# Substitutions in a minibinder against ammonia monooxygenase

The surface of ammonia monooxygenase covered by this binder consisted of beta strands and their neighboring loops. It offered aromatic and aliphatic side chains to lean against, scattered charges, and exposed backbone available for hydrogen bonds. The 89-residue minibinder met it mainly with its first and third helices, a loop and a strand near its C terminus.

Target sequence: MSGFVRLSPVLERSGDKIFFECPGCQMLHGINVESDAYPRWTWNGSVDRPTFQPSVLVRYPWRLLASGEREQVTCHSFVTDGRIQFLDDCTHALAGQTVDLPELES

Starting binder sequence: QEIFSLDDLDNMRDQARYNYAYFMRKNRNDPKIKLDKKEVLKDVDEIFSAIRKSKSKTADALFAKLLPLYKKYPHLPKKFAKQKAGPNQ

Folding the sequences together gives this model.
């Protein structure tokens, strides 16, 4: 729990990255808004209703299945005004849907 | 087969560290999931230090280094994110 600075119910900061929970991946996505390191996003500065640009593309080169097989996973989204819009190229169950960002566990 | 740059590996390490810390926070009251945060994050850092110094920085090479971690901590998520800025629309 330590190592995060809570910015709002939906955002936390650690170092130069801002994290939100992705309900499609059930993982945090870390958004670089401050560092010169690639990749970098612009942020509207809102902690309650964040917008990040451009889209967030997350690839999992593997997800290890119980069978021992590996599968590749794609999560592609726009985060706008506190909502996450999943594009159709997502390989998870929320592909094509738009939902509110979930509140982070305290 | 994907080949990771040094920047990729640093980002992936950071994402892994924060996600494992959050996983442990989410599951802090689950008696089946007893993890030591310092031990987990130290093991993650050692794996990424090793791959960063290696000559082969492929997805397969990183996966091979992560297998002992997945065996040592079977409750941790067994997927690993590479994140990049995507196209608009």
């Amino acid at each position: 729990m330590s190592g995060f600075v809570r910015l709002s119910p939906v955002l936390e900061r650690s170092g130069d990255k801002i994290f939100f929970e992705c309900p499609g991946c059930q993982m945090l996505h870390g958004i670089n808004v401050e560092s010169d390191a690639y990749p970098r996003w612009t942020w509207n500065g809102s902690v309650d209703r964040p917008t990040f640009q451009p889209s967030v593309l997350v690839r999992y080169p593997w997800r290890l299945l119980a069978s021992g097989e590996r599968e590749q996973v794609t999560c592609h989204s726009f985060v706008t005004d506190g909502r996450i819009q999943f594009l159709d190229d997502c390989t998870h169950a929320l592909a094509g849907q738009t939902v509110d960002l979930p509140e982070l566990e305290s | 087969q994907e080949i990771f740059s040094l920047d990729d590996l640093d980002n992936m390490r950071d994402q892994a560290r924060y996600n494992y810390a959050y996983f442990m926070r989410k599951n802090r009251n689950d008696p089946k999931i007893k993890l030591d945060k310092k031990e987990v994050l130290k093991d993650v850092d050692e794996i990424f230090s090793a791959i960063r110094k290696s000559k082969s920085k492929t997805a397969d090479a990183l996966f091979a280094k992560l297998l002992p971690l997945y065996k040592k901590y079977p409750h941790l998520p067994k997927k690993f994110a590479k994140q990049k800025a995507g196209p608009n629309q």

All structures and changes in binding described here were computed, not measured. Each mutant was made from the incumbent, the best design up to that point, and compared with it. Substitutions were always in the binder and came in pairs, so each outcome belonged to the pair.

1. Y to F at position 18 and N to Y at position 88 left predicted binding about the same. In the first helix, F18 still lay against the target's F4 and F19 but lacked the hydroxyl that had bonded to its S14. In the tail, Y88 reached target Q53 as well as P54. The starting design remained the incumbent.

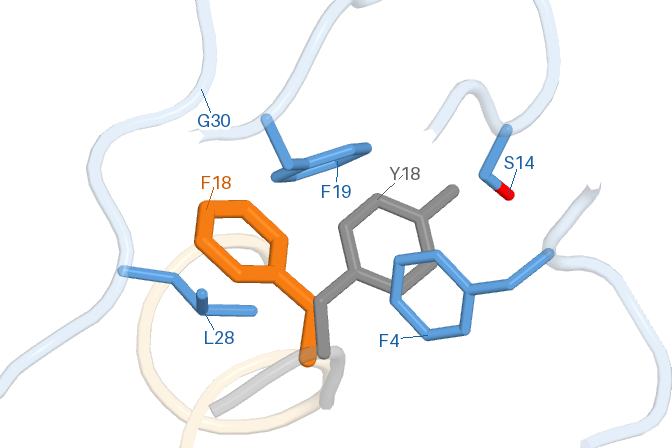
Y to F at position 18, with the old side chain gray, the new one orange, and target F4, S14, F19, L28 and G30 blue. The close-ups each come from a single predicted structure, whose polar contacts are dashed; the text goes by what most predictions agree on, which may be fewer bonds.

2. With F to M at position 63 and K to M at position 78, the mutant was predicted to bind much as before. In the third helix, M63 kept target W62 but let go of L64 and R70, while the binder's loop lost its backbone bond to L64. The contacts did not explain why these losses were tolerated. Neither substitution was kept.

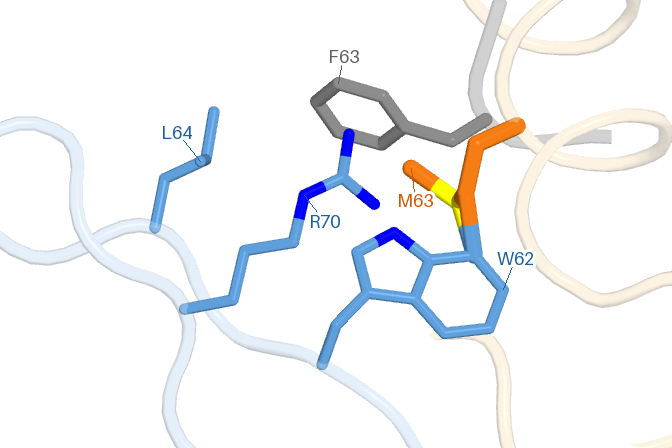
F to M at position 63, beside target W62, L64 and R70.

3. E to R at position 2 and N to E at position 11 made no clear difference to predicted binding, and the incumbent stayed. Position 2 had little target contact either way. Although glutamate can pair with lysine, E11 only grazed the target's K17, losing the asparagine's hydrogen bond, and binder D14 lost its salt bridge to that lysine.

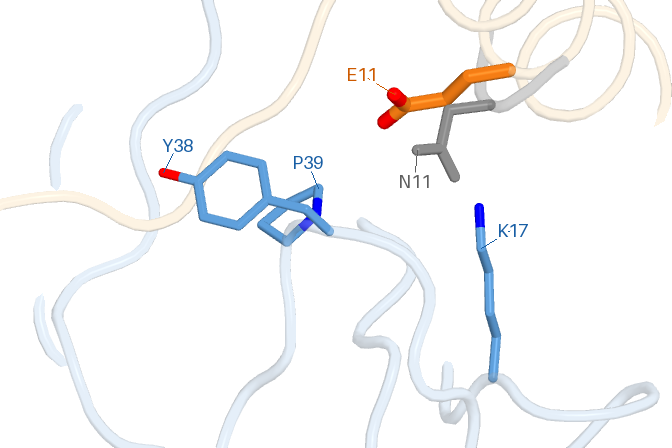
N to E at position 11, near target K17, Y38 and P39.

4. The mutant with D to R at position 7 and L to F at position 66 was predicted to bind more tightly and became the incumbent. R7 reached from the first helix to target Y38, where the shorter aspartate had made no lasting contact. F66, in the third helix, rested on target W62 as leucine had. Either larger side chain may have covered its aromatic partner better.

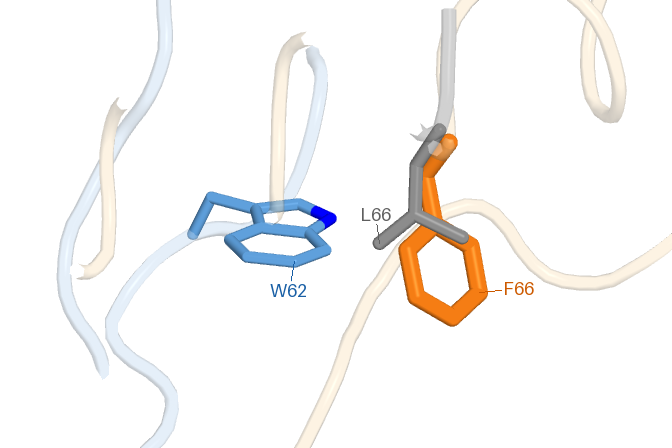
L to F at position 66, with target W62.

5. N to E at position 19 and N to R at position 88 gave a mutant predicted to bind far more weakly. In the first helix, E19 kept the asparagine's contacts with target M27 and L28, including the bond to L28's backbone. R88 only brushed the target, and binder N11 lost its hydrogen bonds to target K17 and N32. Placing a charge against nonpolar side chains may have been costly.

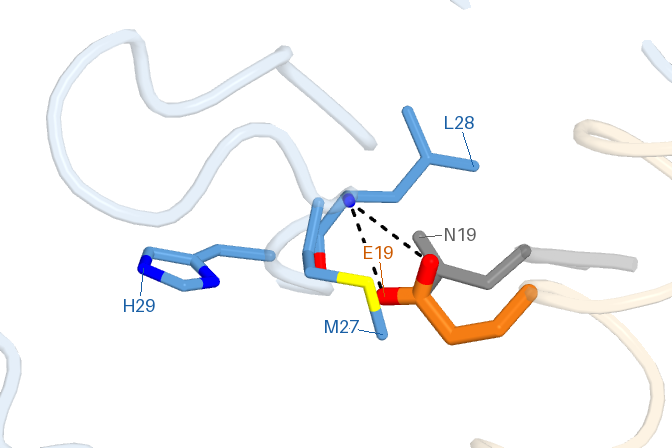
N to E at position 19, beside target M27, L28 and H29.

6. After N to H at position 19 and P to L at position 87, the binder was expected to bind far more weakly. H19 touched target M27 but lost L28 and its backbone, while L87, in the binder's strand, lost a hydrogen bond to target S55. The histidine ring may have fitted poorly where a small amide had sat.

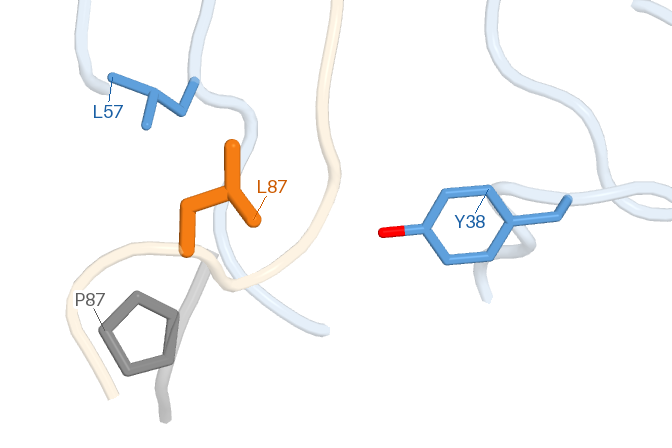
P to L at position 87, with target Y38 and L57 and the old binder overlaid on the new pose.

7. Combining Y to W at position 18 with N to Y at position 19 also produced a mutant predicted to bind far more weakly. W18 retained nonpolar contact with target F4, F19 and L28, but not the incumbent's hydrogen bond to target E12. Y19, like histidine, lost its hold on L28, again suggesting that a ring did not suit this position.

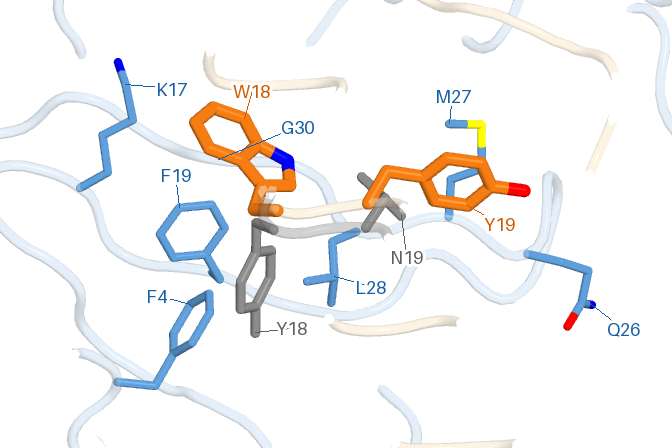
Y to W at position 18 and N to Y at position 19, among target residues including F4, F19, M27 and L28.

8. Q to V at position 15 and Y to A at position 18 yielded a new incumbent, predicted to bind more tightly. V15 traded a hydrogen bond to the backbone of target G30 for contact with target K17. A18 still met the target's F4 and F19, though no longer its L28 or E12. Smaller side chains may have let the helix settle more comfortably, outweighing the lost bonds.

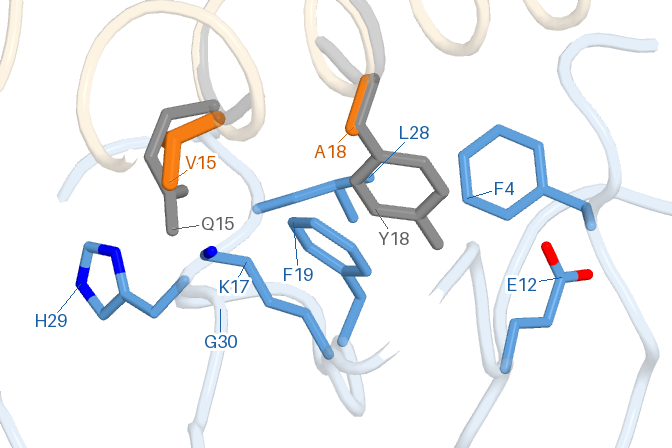
Q to V at position 15 and Y to A at position 18, with target residues including F4, K17, F19 and G30.

9. Carrying F to Q at position 80 and P to E at position 87, the next mutant was predicted to bind more tightly and took over as incumbent. In the loop, Q80 stayed against target W62 but lost a backbone bond to it. E87 kept contact with target H76 and paired its backbone with that of target S55. Proline lacks a backbone NH, so replacing it plausibly extended the strand pairing.

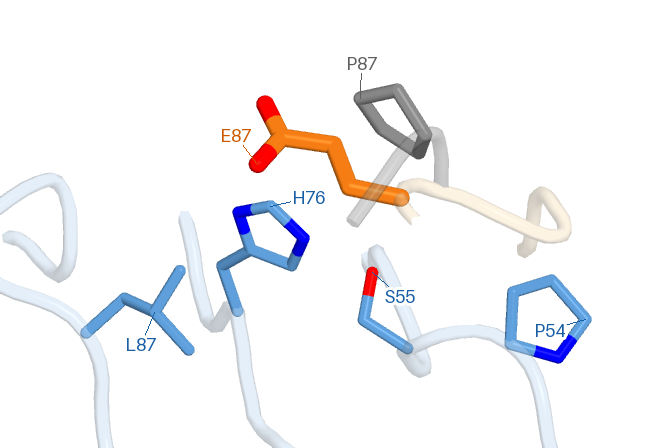
P to E at position 87, near target P54, S55, H76 and L87.

10. With K to I at position 79 and N to F at position 88, the binder was predicted to bind more weakly. The loop lysine had lain along target M27, Y60 and R63 and bonded to the backbone of C25. Shorter, branched and nonpolar, isoleucine only skimmed target Y60 and P61, which may explain the decline. F88 found no stable partner.

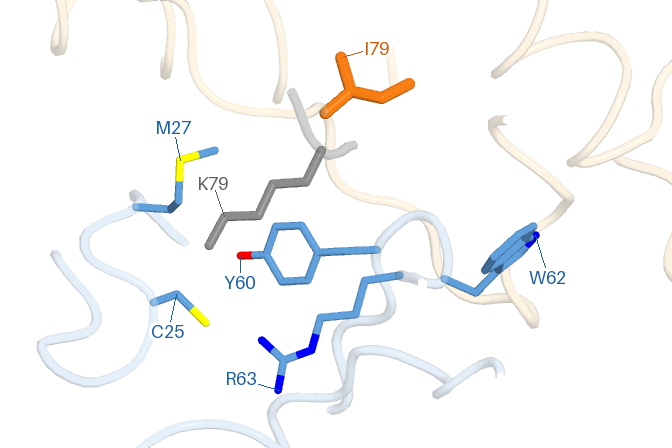
K to I at position 79, among target C25, M27, Y60, W62 and R63.

11. K to M at position 37 and K to Q at position 78 left predicted binding essentially unchanged and were not kept. In the second helix, M37 lost a hydrogen bond to the backbone of target S2. Q78 preserved both the contact and the backbone pairing with target L64, which apparently did not require a positive charge.

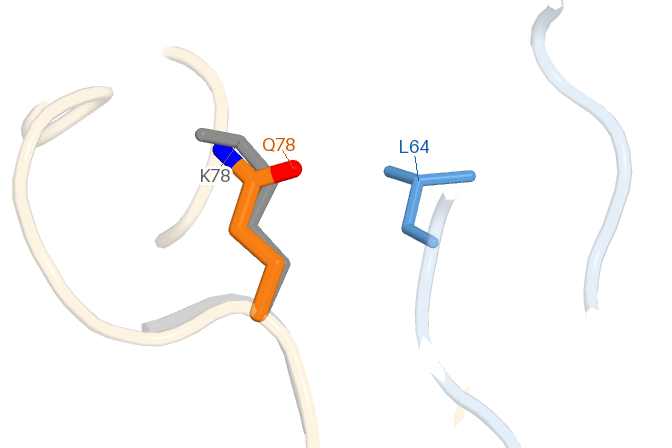
K to Q at position 78, beside target L64.

12. R to Y at position 7 and F to E at position 63 made a mutant expected to bind more weakly. Y7 kept target Y38 but lost the arginine's bond to the backbone of target D36. E63 withdrew from the target's W62, L64 and R70, and binder F66 and Y70 also lost W62. Since methionine had been tolerated at position 63, a charge beside this largely nonpolar patch was a plausible cause.

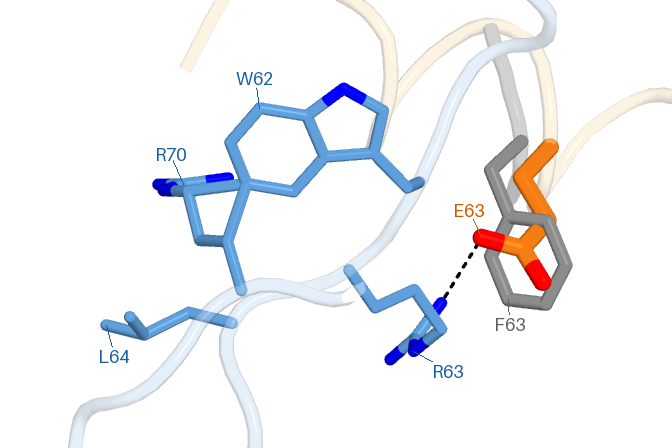
F to E at position 63, with target W62, R63, L64 and R70.

13. The mutant with L to V at position 67 and K to R at position 79 was predicted to bind about as tightly as the incumbent, which stayed. Position 67, in the third helix, had little contact to lose. R79 lost the bond to target C25 and sat near the like charge of target R63, but its long side chain kept the contacts with M27, Y60 and R63.

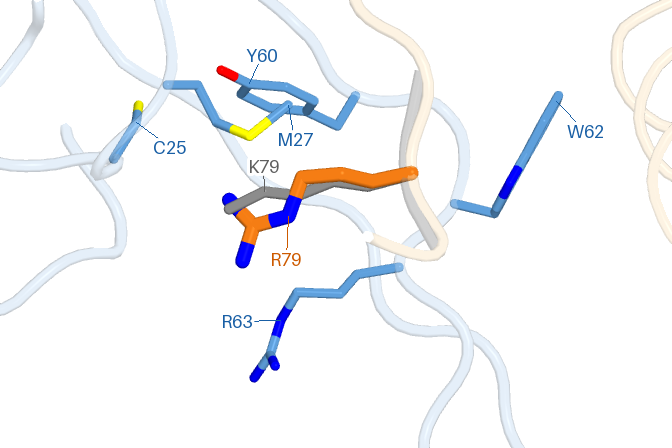
K to R at position 79, among target C25, M27, Y60, W62 and R63.

14. R to V at position 7 and N to Q at position 11 had no clear effect on predicted binding and were not carried forward. V7 lost the bond to target D36 and scarcely reached Y38. Q11 kept amide hydrogen bonds to target K17 and N32 and added contact with P39, perhaps offsetting that loss.

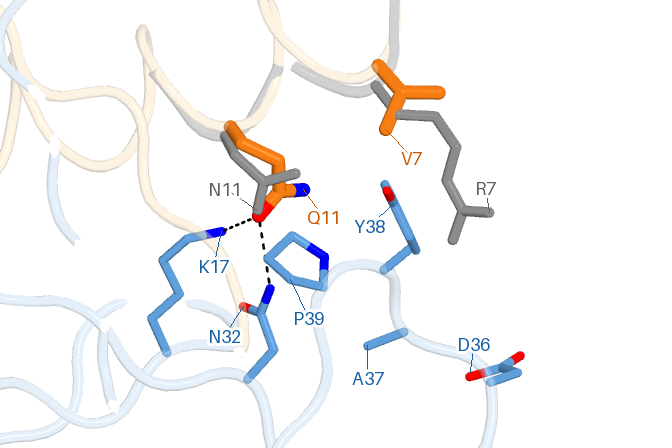
R to V at position 7 and N to Q at position 11, near target K17, N32 and D36 through P39.

15. Given P to A at position 77 and A to R at position 81, the binder was predicted to bind more weakly. Loop position 77 shifted its contact from target M27 to L64. The alanine at 81 had nestled against target Y60, whereas arginine found no lasting partner. Extra bulk and charge, or the loss of proline's stiffness, may have unsettled the loop.

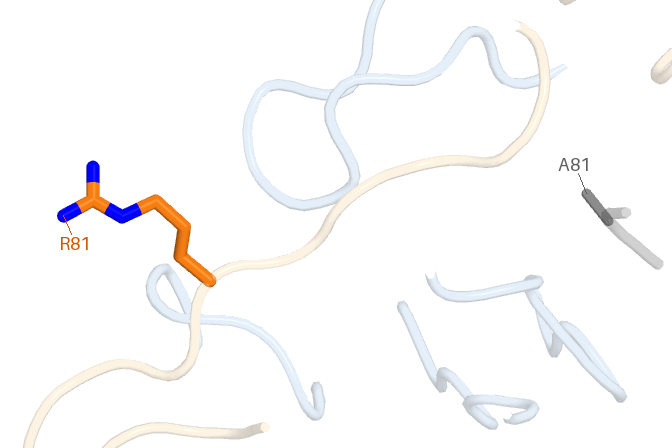
A to R at position 81, with the old binder overlaid on the new pose and no target residue near enough to draw.

16. N to I at position 19 and A to L at position 81 led to a mutant predicted to bind far more weakly. It could not be placed reliably on the target, so its contacts were unknown. Isoleucine's side chain cannot make the asparagine's hydrogen bond to target L28, and leucine may have crowded target Y60, but both explanations remained tentative.

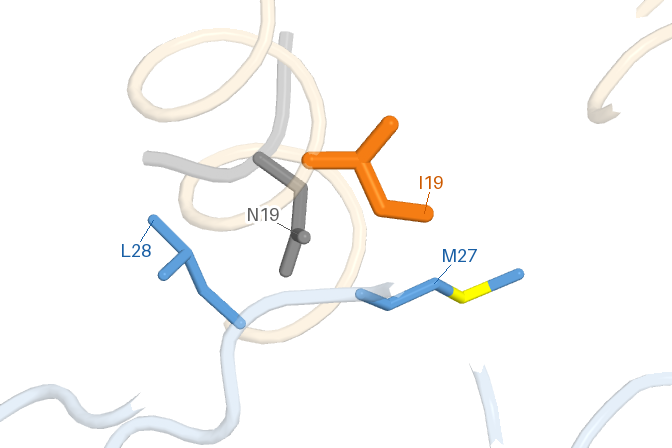
N to I at position 19, with target M27 and L28.

17. With K to R at position 26 and Q to I at position 83, the mutant was expected to bind more weakly. In the first helix, R26 exchanged a salt bridge with target E21 for a bond to the backbone of target Q26. In the strand, I83 lost the glutamine's hold on target G30 and V58. The whole binder shifted, suggesting that one or both original residues had helped position it.

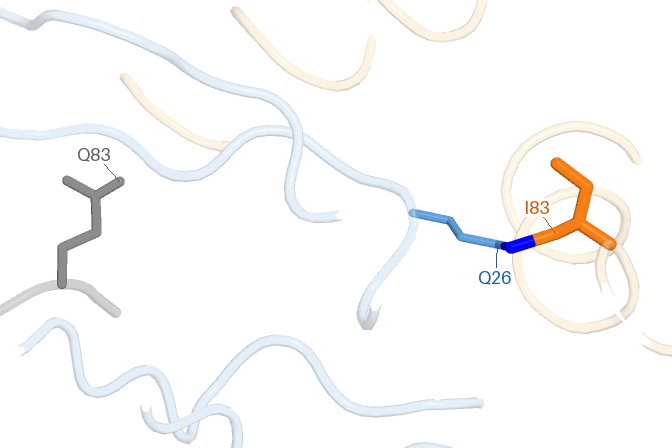
Q to I at position 83, with target Q26 and the old binder overlaid on the new pose.

18. L to F at position 62 and A to F at position 85 gave a binder predicted to bind more weakly. Binder F62 still met target W62, and F85 added target P39 and R40 to the alanine's partners, W41 and P54. However, binder E87 lost its backbone pairing with target S55. The larger ring may have gained surface at the expense of strand alignment.

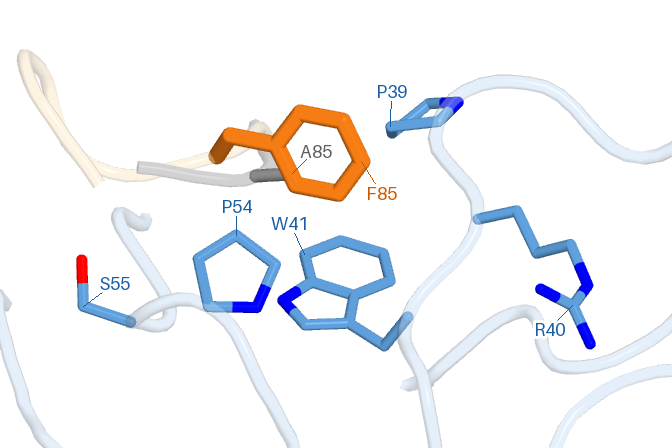
A to F at position 85, beside target P39, R40, W41, P54 and S55.

19. After R to Y at position 28 and G to Q at position 86, the mutant was predicted to bind far more weakly. Loop residue Y28 lost the arginine's salt bridge to target E105 and its bond to the backbone of S106. Q86 stayed paired with target S55 and touched L57, but the binder shifted. The missing charge, the added bulk in the strand, or both could have been responsible.

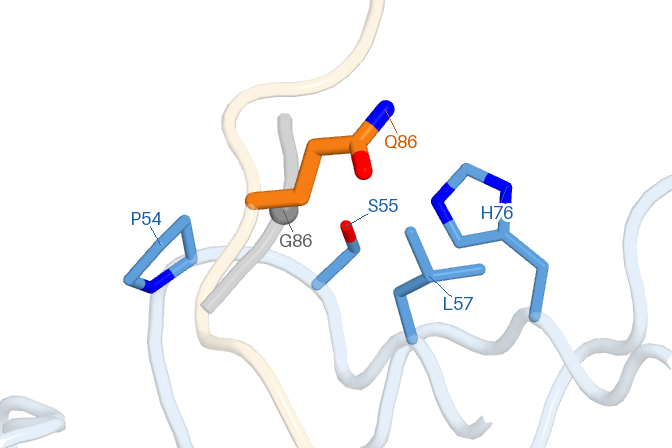
G to Q at position 86, near target P54, S55, L57 and H76.

The best design overall was mutant 9, predicted to bind far more tightly than the start, with a confidently modelled interface. It carried D to R at position 7, Q to V at position 15, Y to A at position 18, L to F at position 66, F to Q at position 80 and P to E at position 87.

Final binder sequence: QEIFSLRDLDNMRDVARANYAYFMRKNRNDPKIKLDKKEVLKDVDEIFSAIRKSKSKTADALFAKFLPLYKKYPHLPKKQAKQKAGENQ

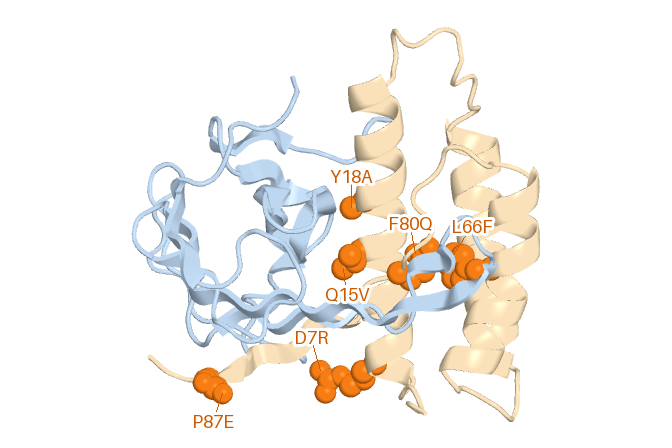
The final complex, with the target pale blue, the binder pale orange and side chains that differ from the start shown as orange spheres.

What did this target want from a binder? Along the first helix, the predictions favored compact nonpolar residues at positions 15 and 18, taken together, and asparagine at 19 against the backbone of target L28. Every mutant that replaced that asparagine was predicted to bind far more weakly, although each carried another substitution. Binder Y22 and the positive R25, K26 and R28 complemented the target's acidic E12, E21 and E105.

Around target W62, the predictions favored hydrophobic side chains at binder positions 62, 63 and 66. In the following loop they favored a long lysine or arginine at 79 and a small alanine at 81. The binder's strand did best paired with the backbone of target S55, L57 and R59, with glutamine at 83, small residues at 85 and 86, and glutamate in place of proline at 87.

Within the limits of paired substitutions, the predictions argued against acidic residues at binder positions 19 and 63, rings at 19, isoleucine at 79 or 83, loss of the charge at 28, and added bulk at 81, 85 or 86.